# Mutational analysis of a minibinder against an ATP-binding cassette domain

An aspartate at the end of a hydrophobic strand marks the binding site on this ATP-binding cassette domain-containing protein from Pseudomonadota. All structures and binding outcomes below were computed, and none was tested by experiment.

Target sequence: GLDFKHQPALTPAQRRARVDQAIDEVGLSHARQLRPAQLSGGMAQRAALARCLARRPSVLLLDEPFGALDEVTRGEMQALLRKVVADFDTAAVLITHDIDEALVLADRIVLLGGAPGRILGVWRVDLPQPRADLLPGMGALRLEILTRLRG

Starting binder, 70 residues: MKKLKLEDLLSDDSNKISNLKFKDLPKGDMYAFLFSSPDGDYKKQKEKLKKQIIKYFKKQGIPGDIEVLE

Predicted structure:
């Protein structure tokens, strides 16, 4: 039998295909000729995501990835993130201070507070994806999490 | 309507981030660490959290790399 633990090294053509797939997945095929300085904030963030995905990580750690974006662009990037996490079959960990972002995106929410940081609660979000359209009705859910923070 | 289901927390002795056991993080799933500290040292605490998360996944022996998007 063969060992299951090792992936062979990629050829140059295979690496280019991964990059091309990642660029296509984040919707930047039309922007391939642009330099990074020519990209808008949303396109710059899409490019950064494509770079991470092209490396096919076991875990994608997202450190407040959309905090500088306007509300409309942030919504688009959040929808894109859910799509690419599913399409690349990667595990993802989001760090955020935005309750609504956590509710829209996460399967599980770990609430942290205090100094040093402590776990105040862990919830499973039992709502179907995509769920951004459900956000206006999430006030009670938001309150449940905030109540734990205050206690 | 039970759209959030509170899971069992770690024991009282185990509420530190380093003691978090990720119950199922299957491919295609997302955890969110919602950091709402009221103190003014948020950036320092966040960097400490990131290091602890990375340490946790490396300790679990997960094959492949962890990529960070900031």

In the starting model, binder residues 29–36 formed a strand between two target strands, and residues 66–69 paired with another. A binder helix lay across target L61, V93 and I95 and reached the aspartate, D63. Each design mutated the running best, initially the starting binder. Residues belong to the binder unless labelled as the target's.

## 1. L9→I + F33→Y

L9, in the N-terminal loop, touched target V122, while F33 in the first strand lay against target V93, V110 and L112. Predicted binding was essentially unchanged, and the pair was not kept. Both replacements retained those contacts, suggesting room for these conservative changes.

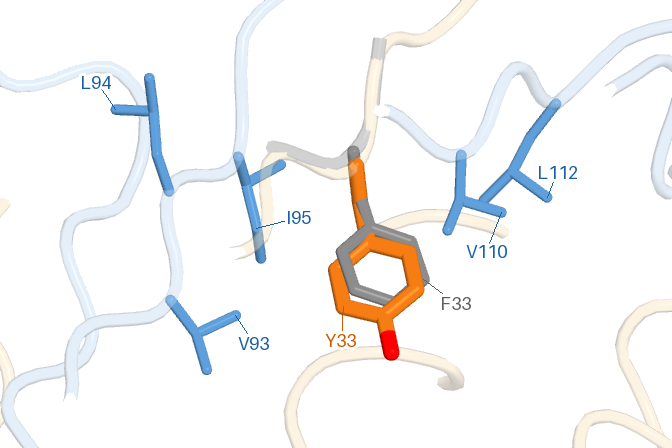
F33→Y near target V93, V110 and L112, with the old side chain gray, the new one orange and target residues blue. Throughout, dashed lines are the polar contacts of just the one model drawn; the text goes by what most predictions agree on, which may be fewer bonds.

## 2. K3→D + L9→Y

Loop residue K3 grazed target R124, D126 and L141, and L9 rested on target V122. The design was predicted to bind about as well as the start, which remained the running best. D3 only brushed target R124 and Y9 had no stable partner, so the L9 contact appeared dispensable.

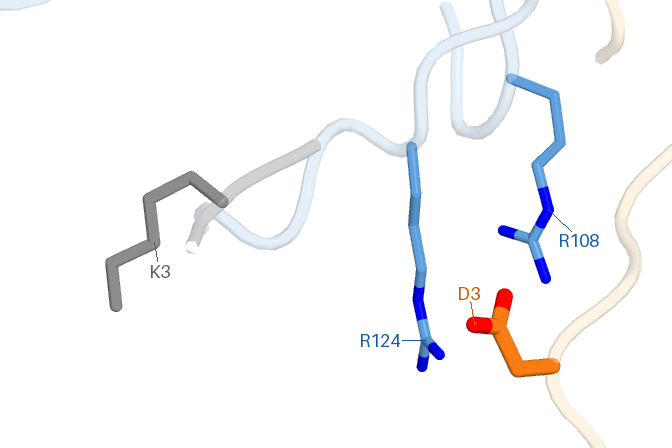
K3→D near target R108 and R124, with the old binder overlaid on the new pose.

## 3. F35→I + D41→E

F35 in the first strand touched target L112 and made a backbone hydrogen bond with target T96; D41 in the helix had no lasting contact. Predicted binding was stronger, and this design became the running best. I35 kept the backbone bond and packed against target I95, while E41 reached target A115. A β-branched residue suits a strand and glutamate reaches farther than aspartate, so either mutation may have contributed.

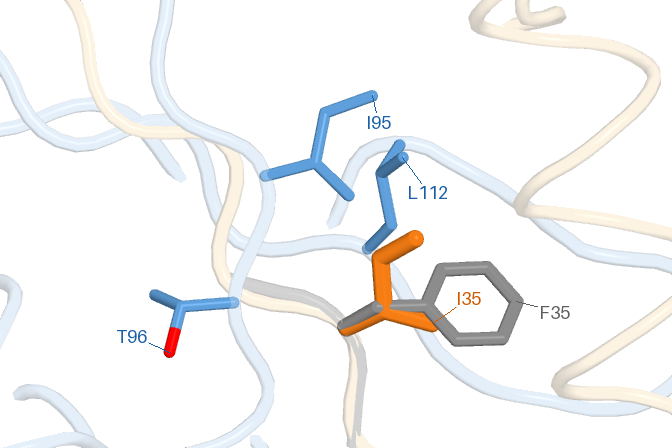
F35→I among target I95, T96 and L112.

## 4. I53→L + D65→P

Helix residue I53 contacted target L61, and D65, just before the second strand, hydrogen-bonded to target S58. The pair made little difference to predicted binding and was set aside. P65 gained contact with target P57 and a backbone bond with target V59, but L53 only skimmed the surface. A gain and a loss may have cancelled.

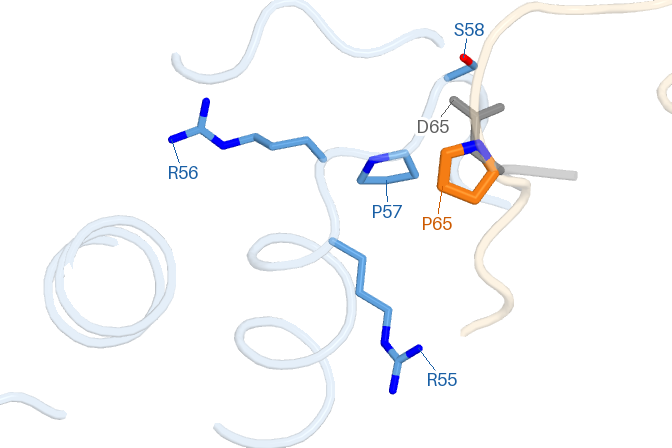
D65→P beside target R55, R56, P57 and S58.

## 5. E41→Q + Q45→A

On the helix, E41 touched target A115, while Q45 bonded to the backbone of target G114 and lay against target G117. The mutations were predicted to impair binding and were discarded. Neither new residue held a contact, which probably loosened the helix from this target loop, although their separate effects were unresolved.

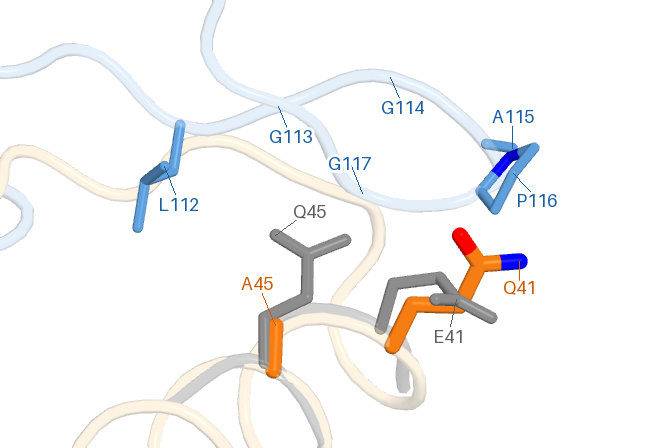
E41→Q + Q45→A facing target G114, A115, P116 and G117.

## 6. F33→Y + E41→R

F33 sat on target V93, V110 and L112, and E41 on target A115. Predicted binding was weaker than for the running best, which was retained. Y33 preserved the ring's contacts, whereas R41 scarcely reached the alanine. Because Y33 had been tolerated in design 1, R41 was the likelier cause.

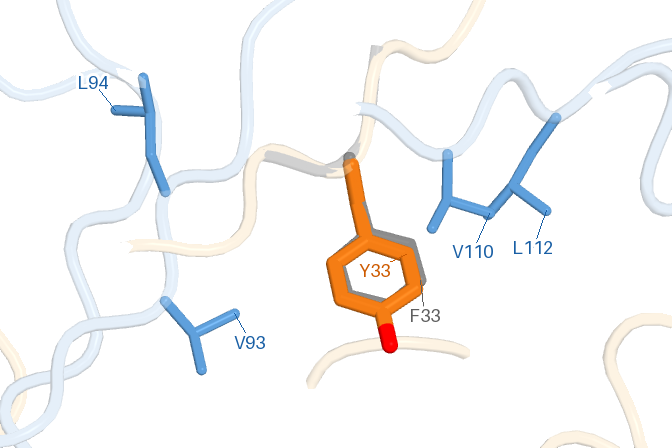
F33→Y with target V93, L94, V110 and L112.

## 7. D13→K + E41→K

Loop residue D13 had no regular target partner, and E41 contacted target A115. These charge reversals gave weaker predicted binding and were dropped. Neither lysine engaged the target. Glutamine, arginine and lysine at position 41 had all diminished the alanine contact, suggesting a preference for glutamate, though each came with a second mutation.

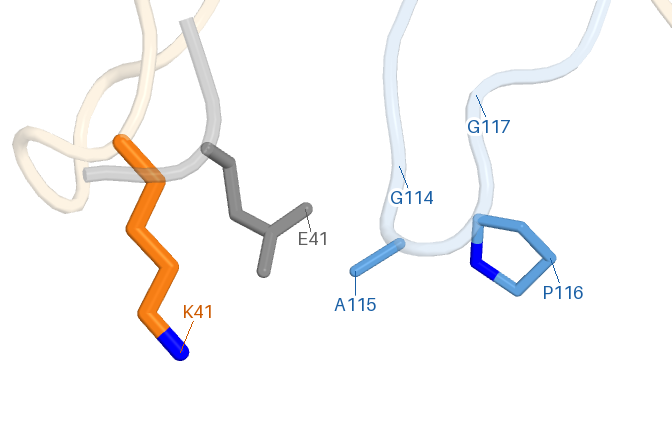
E41→K beside target G114, A115, P116 and G117.

## 8. P26→Y + K27→I

In the loop preceding the first strand, P26 grazed target A91 and K27 touched target D89. Predicted binding stayed level, leaving the running best in place. Y26 and I27 reproduced these contacts despite very different chemistry, implying little side-chain selectivity here.

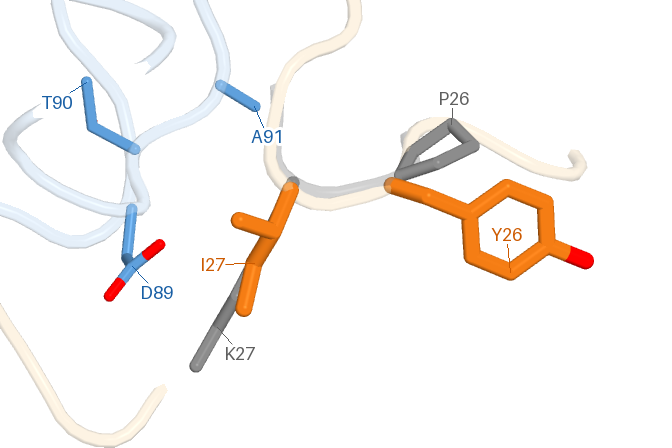
P26→Y + K27→I near target D89, T90 and A91.

## 9. S14→E + K46→S

Loop residue S14 brushed target R118; helix residue K46 lay against target I95 and formed a salt bridge with target D63. This combination was predicted to impair binding and was not adopted. E14 made no stable contact, and S46 offered the aspartate only a hydrogen bond. Losing lysine's charge and long aliphatic stem was a plausible cause, though N15 also lost its hydrogen bonds to target I119.

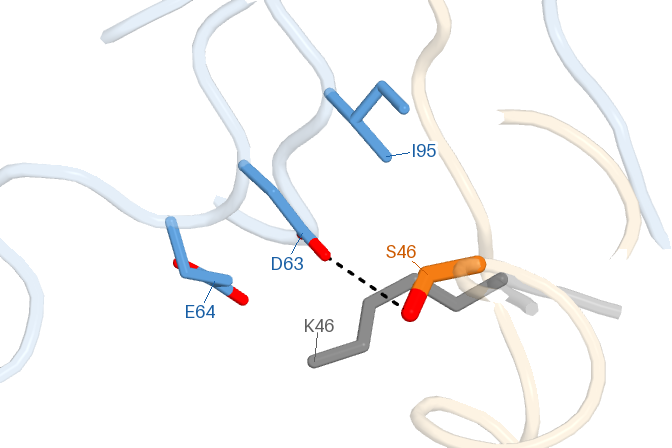
K46→S with target D63, E64 and I95.

## 10. K3→I + M30→L

K3 had no persistent contact, whereas strand residue M30 occupied a pocket of target L81, A92, L94, L105 and A106. No clear change in binding was predicted, and neither mutation was kept. L30 filled the same pocket, which apparently accepted either aliphatic side chain. I3 added a backbone bond with target D126 and packing against target L127 and L141 without evident benefit.

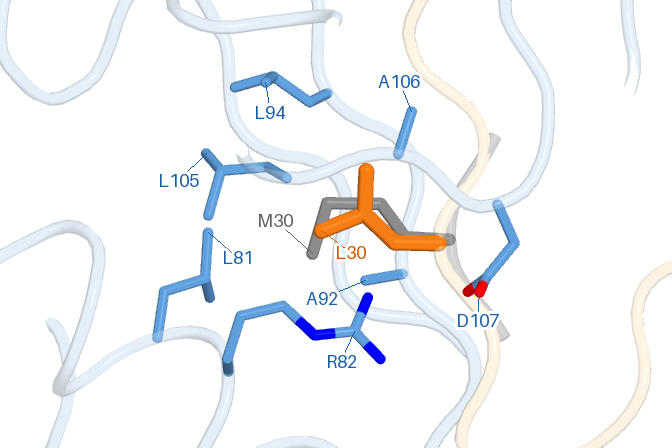
M30→L among target L81, A92, L94, L105 and A106.

## 11. P26→K + D65→P

Of these loop residues, P26 lightly touched target A91 and D65 hydrogen-bonded to target S58. Together the mutations were predicted to improve binding, and both entered the running best. K26 only grazed target T90 and A91. P65 packed against target R55 and P57, with backbone bonds to target S58 and V59, and the N-terminus gained backbone bonds to target V122 and R124. Proline may have stiffened the approach to the second strand, but it brought no net gain in design 4 and could not be credited alone.

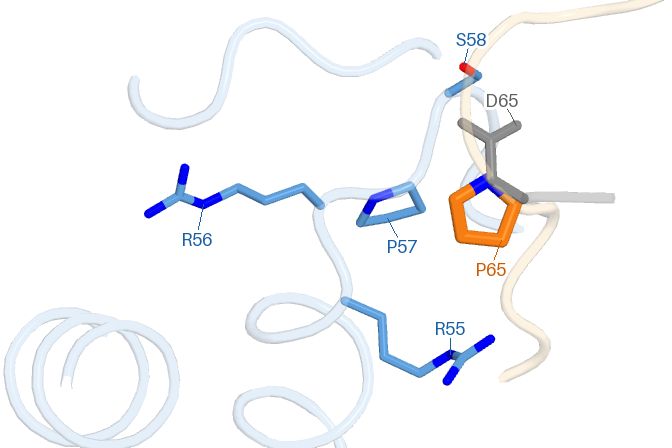
D65→P with target R55, R56, P57 and S58.

## 12. K27→A + G28→N

Loop residue K27 contacted target D89, and G28 paired with the backbone of target T90. Predicted binding was comparable, so the running best stood. Both interactions survived and N28 also touched target A86, suggesting that neither lysine's charge nor glycine's flexibility was required.

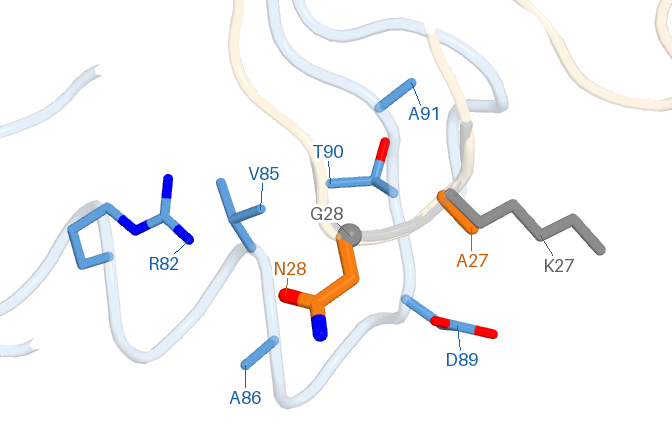
K27→A + G28→N near target A86, D89 and T90.

## 13. S36→I + E70→D

S36 ended the first strand, pairing with target L112 and touching target L149. Terminal E70 made a backbone hydrogen bond to target Q45 and sat against the like-charged target D63. The pair was neutral for predicted binding and was not carried forward. I36 kept serine's contacts, while D70 stayed against the aspartate but lost the hydrogen bond, which seemed to matter little.

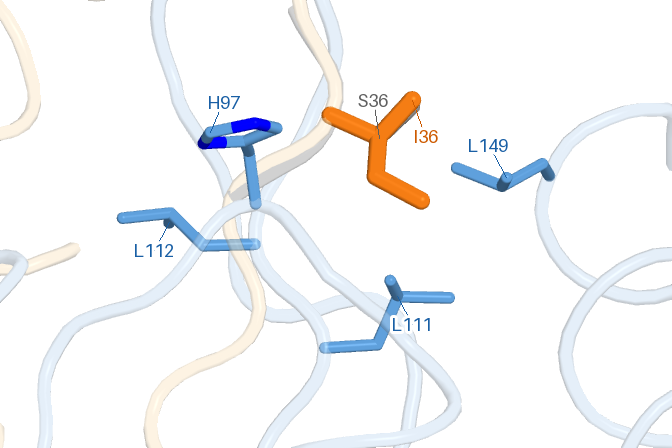
S36→I beside target H97, L111, L112 and L149.

## 14. D29→H + F57→K

Strand residue D29 paired with target A92 near the acidic target D107, and helix residue F57 covered target V59. Predicted binding weakened, and the design was discarded. H29 kept the backbone pairing and touched target D107, but K57 left the valine and merely brushed target S58. The lost hydrophobic packing probably outweighed any relief of charge repulsion.

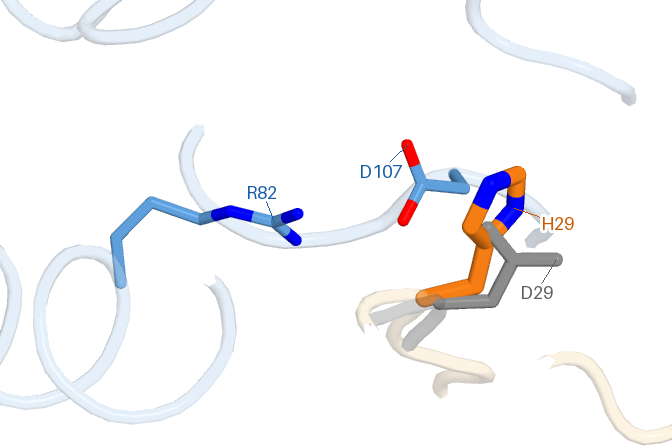
D29→H near target R82 and D107.

## 15. L4→F + K27→F

L4 in the N-terminal loop contacted target R108, V122, W123 and R124, and K27 touched target D89. The two phenylalanines were predicted to impair binding and were not retained. F27 spread across target S58, D89 and T90, but F4 had no stable contact and residues 1–3 also lost interactions. Disruption of the N-terminal segment was the likelier explanation.

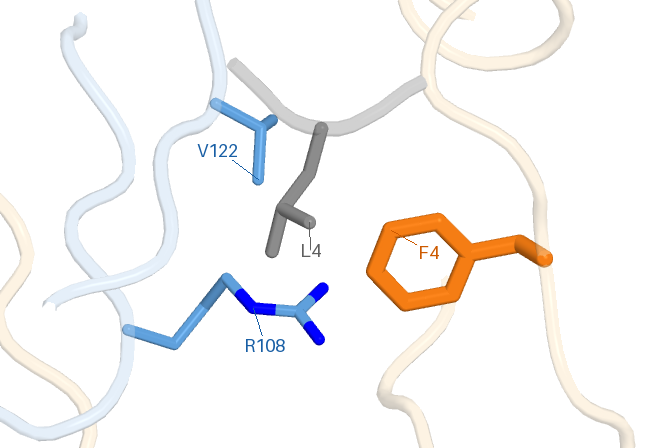
L4→F near target R108 and V122, with the old binder superposed on the new pose.

## 16. L4→H + K16→S

L4 lay along target V122–R124 and against target R108, while loop residue K16 touched target R118. Predicted binding was about the same, and the running best was unchanged. H4 moved to target L141, and S16 grazed target I119. New backbone bonds from K3 and K5 to target D126 and R124 suggested that the N-terminus compensated by shifting register.

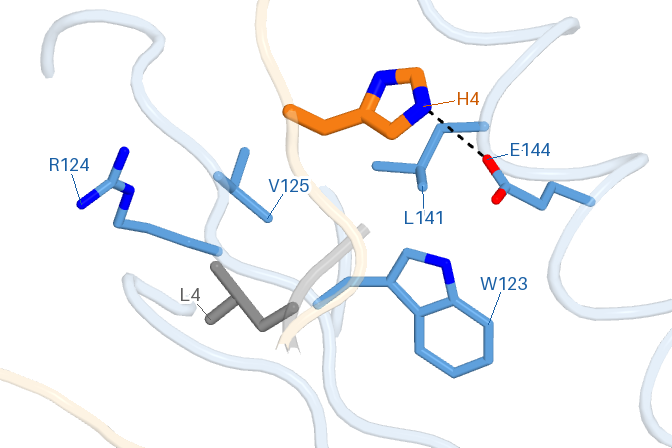
L4→H near target W123, R124 and L141, with the old binder overlaid on the new pose.

## 17. K3→Y + S37→H

In the running best, K3 touched target W123 and formed a salt bridge with target E144; S37, just past the first strand, skimmed target L112–G114. Weaker binding was predicted, and the mutations were dropped. Neither new ring found a steady partner, and M1, K2 and L4 lost contacts. A loosened N-terminus may have been responsible, although K3 had been replaceable before it made these contacts and an effect of H37 could not be excluded.

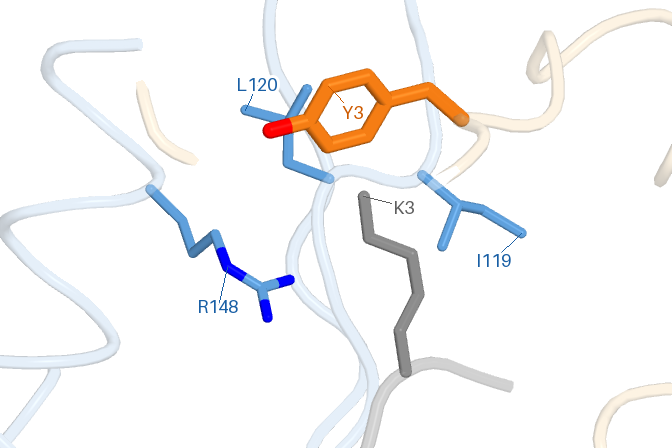
K3→Y with target I119, L120 and R148, the old binder superposed on the new pose.

## 18. D24→S + K46→I

Loop residue D24 formed a salt bridge with target R108, and K46 formed another with target D63 while touching target I95. Predicted binding was far weaker, and the design was rejected. S24 had no stable contact, I46 retained only target I95, and N-terminal contacts were also lost. Removing two salt bridges together probably accounted for much of the large decline.

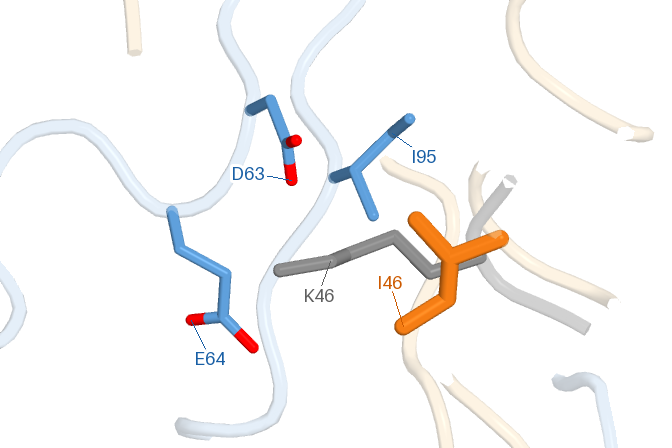
K46→I beside target D63, E64 and I95.

## The best design and what the predictions favored

Design 11 was the best overall, carrying P26→K + F35→I + D41→E + D65→P, with stronger predicted binding than the start.

Final sequence: MKKLKLEDLLSDDSNKISNLKFKDLKKGDMYAFLISSPDGEYKKQKEKLKKQIIKYFKKQGIPGPIEVLE

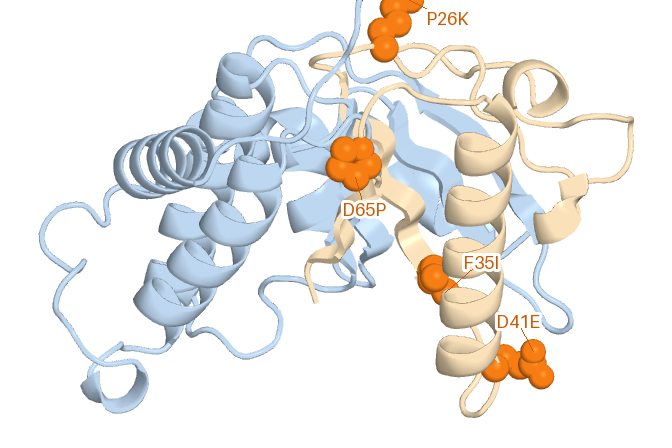
The final complex, with the target pale blue, the binder pale orange and side chains that differ from the start as orange spheres.

The predictions favored a binder that completed the target's sheet through backbone pairing at positions 29–36 and 65–69. Hydrophobic side chains accompanied that pairing: methionine or leucine at 30, phenylalanine or tyrosine at 33, and the leucines at 34 and 69, which were never varied. Isoleucine at 35 and proline at 65 each belonged to an improving pair, though neither was tested alone.

On the helix, the models favored lysine at 46 against target D63, glutamate at 41 and glutamine at 45 beside target G114–G117, and a hydrophobic residue at 57 over target V59. An acidic residue at 24 facing target R108 may also have helped. These preferences were all inferred from paired mutations.

The changes to avoid were neutral residues at 46, basic residues at 41 or 57, and bulky aromatics at 3 or 4 that left the N-terminus without replacement contacts. Positions 9, 26–28 and 36 appeared more permissive, and extra loop contacts did not reliably strengthen predicted binding.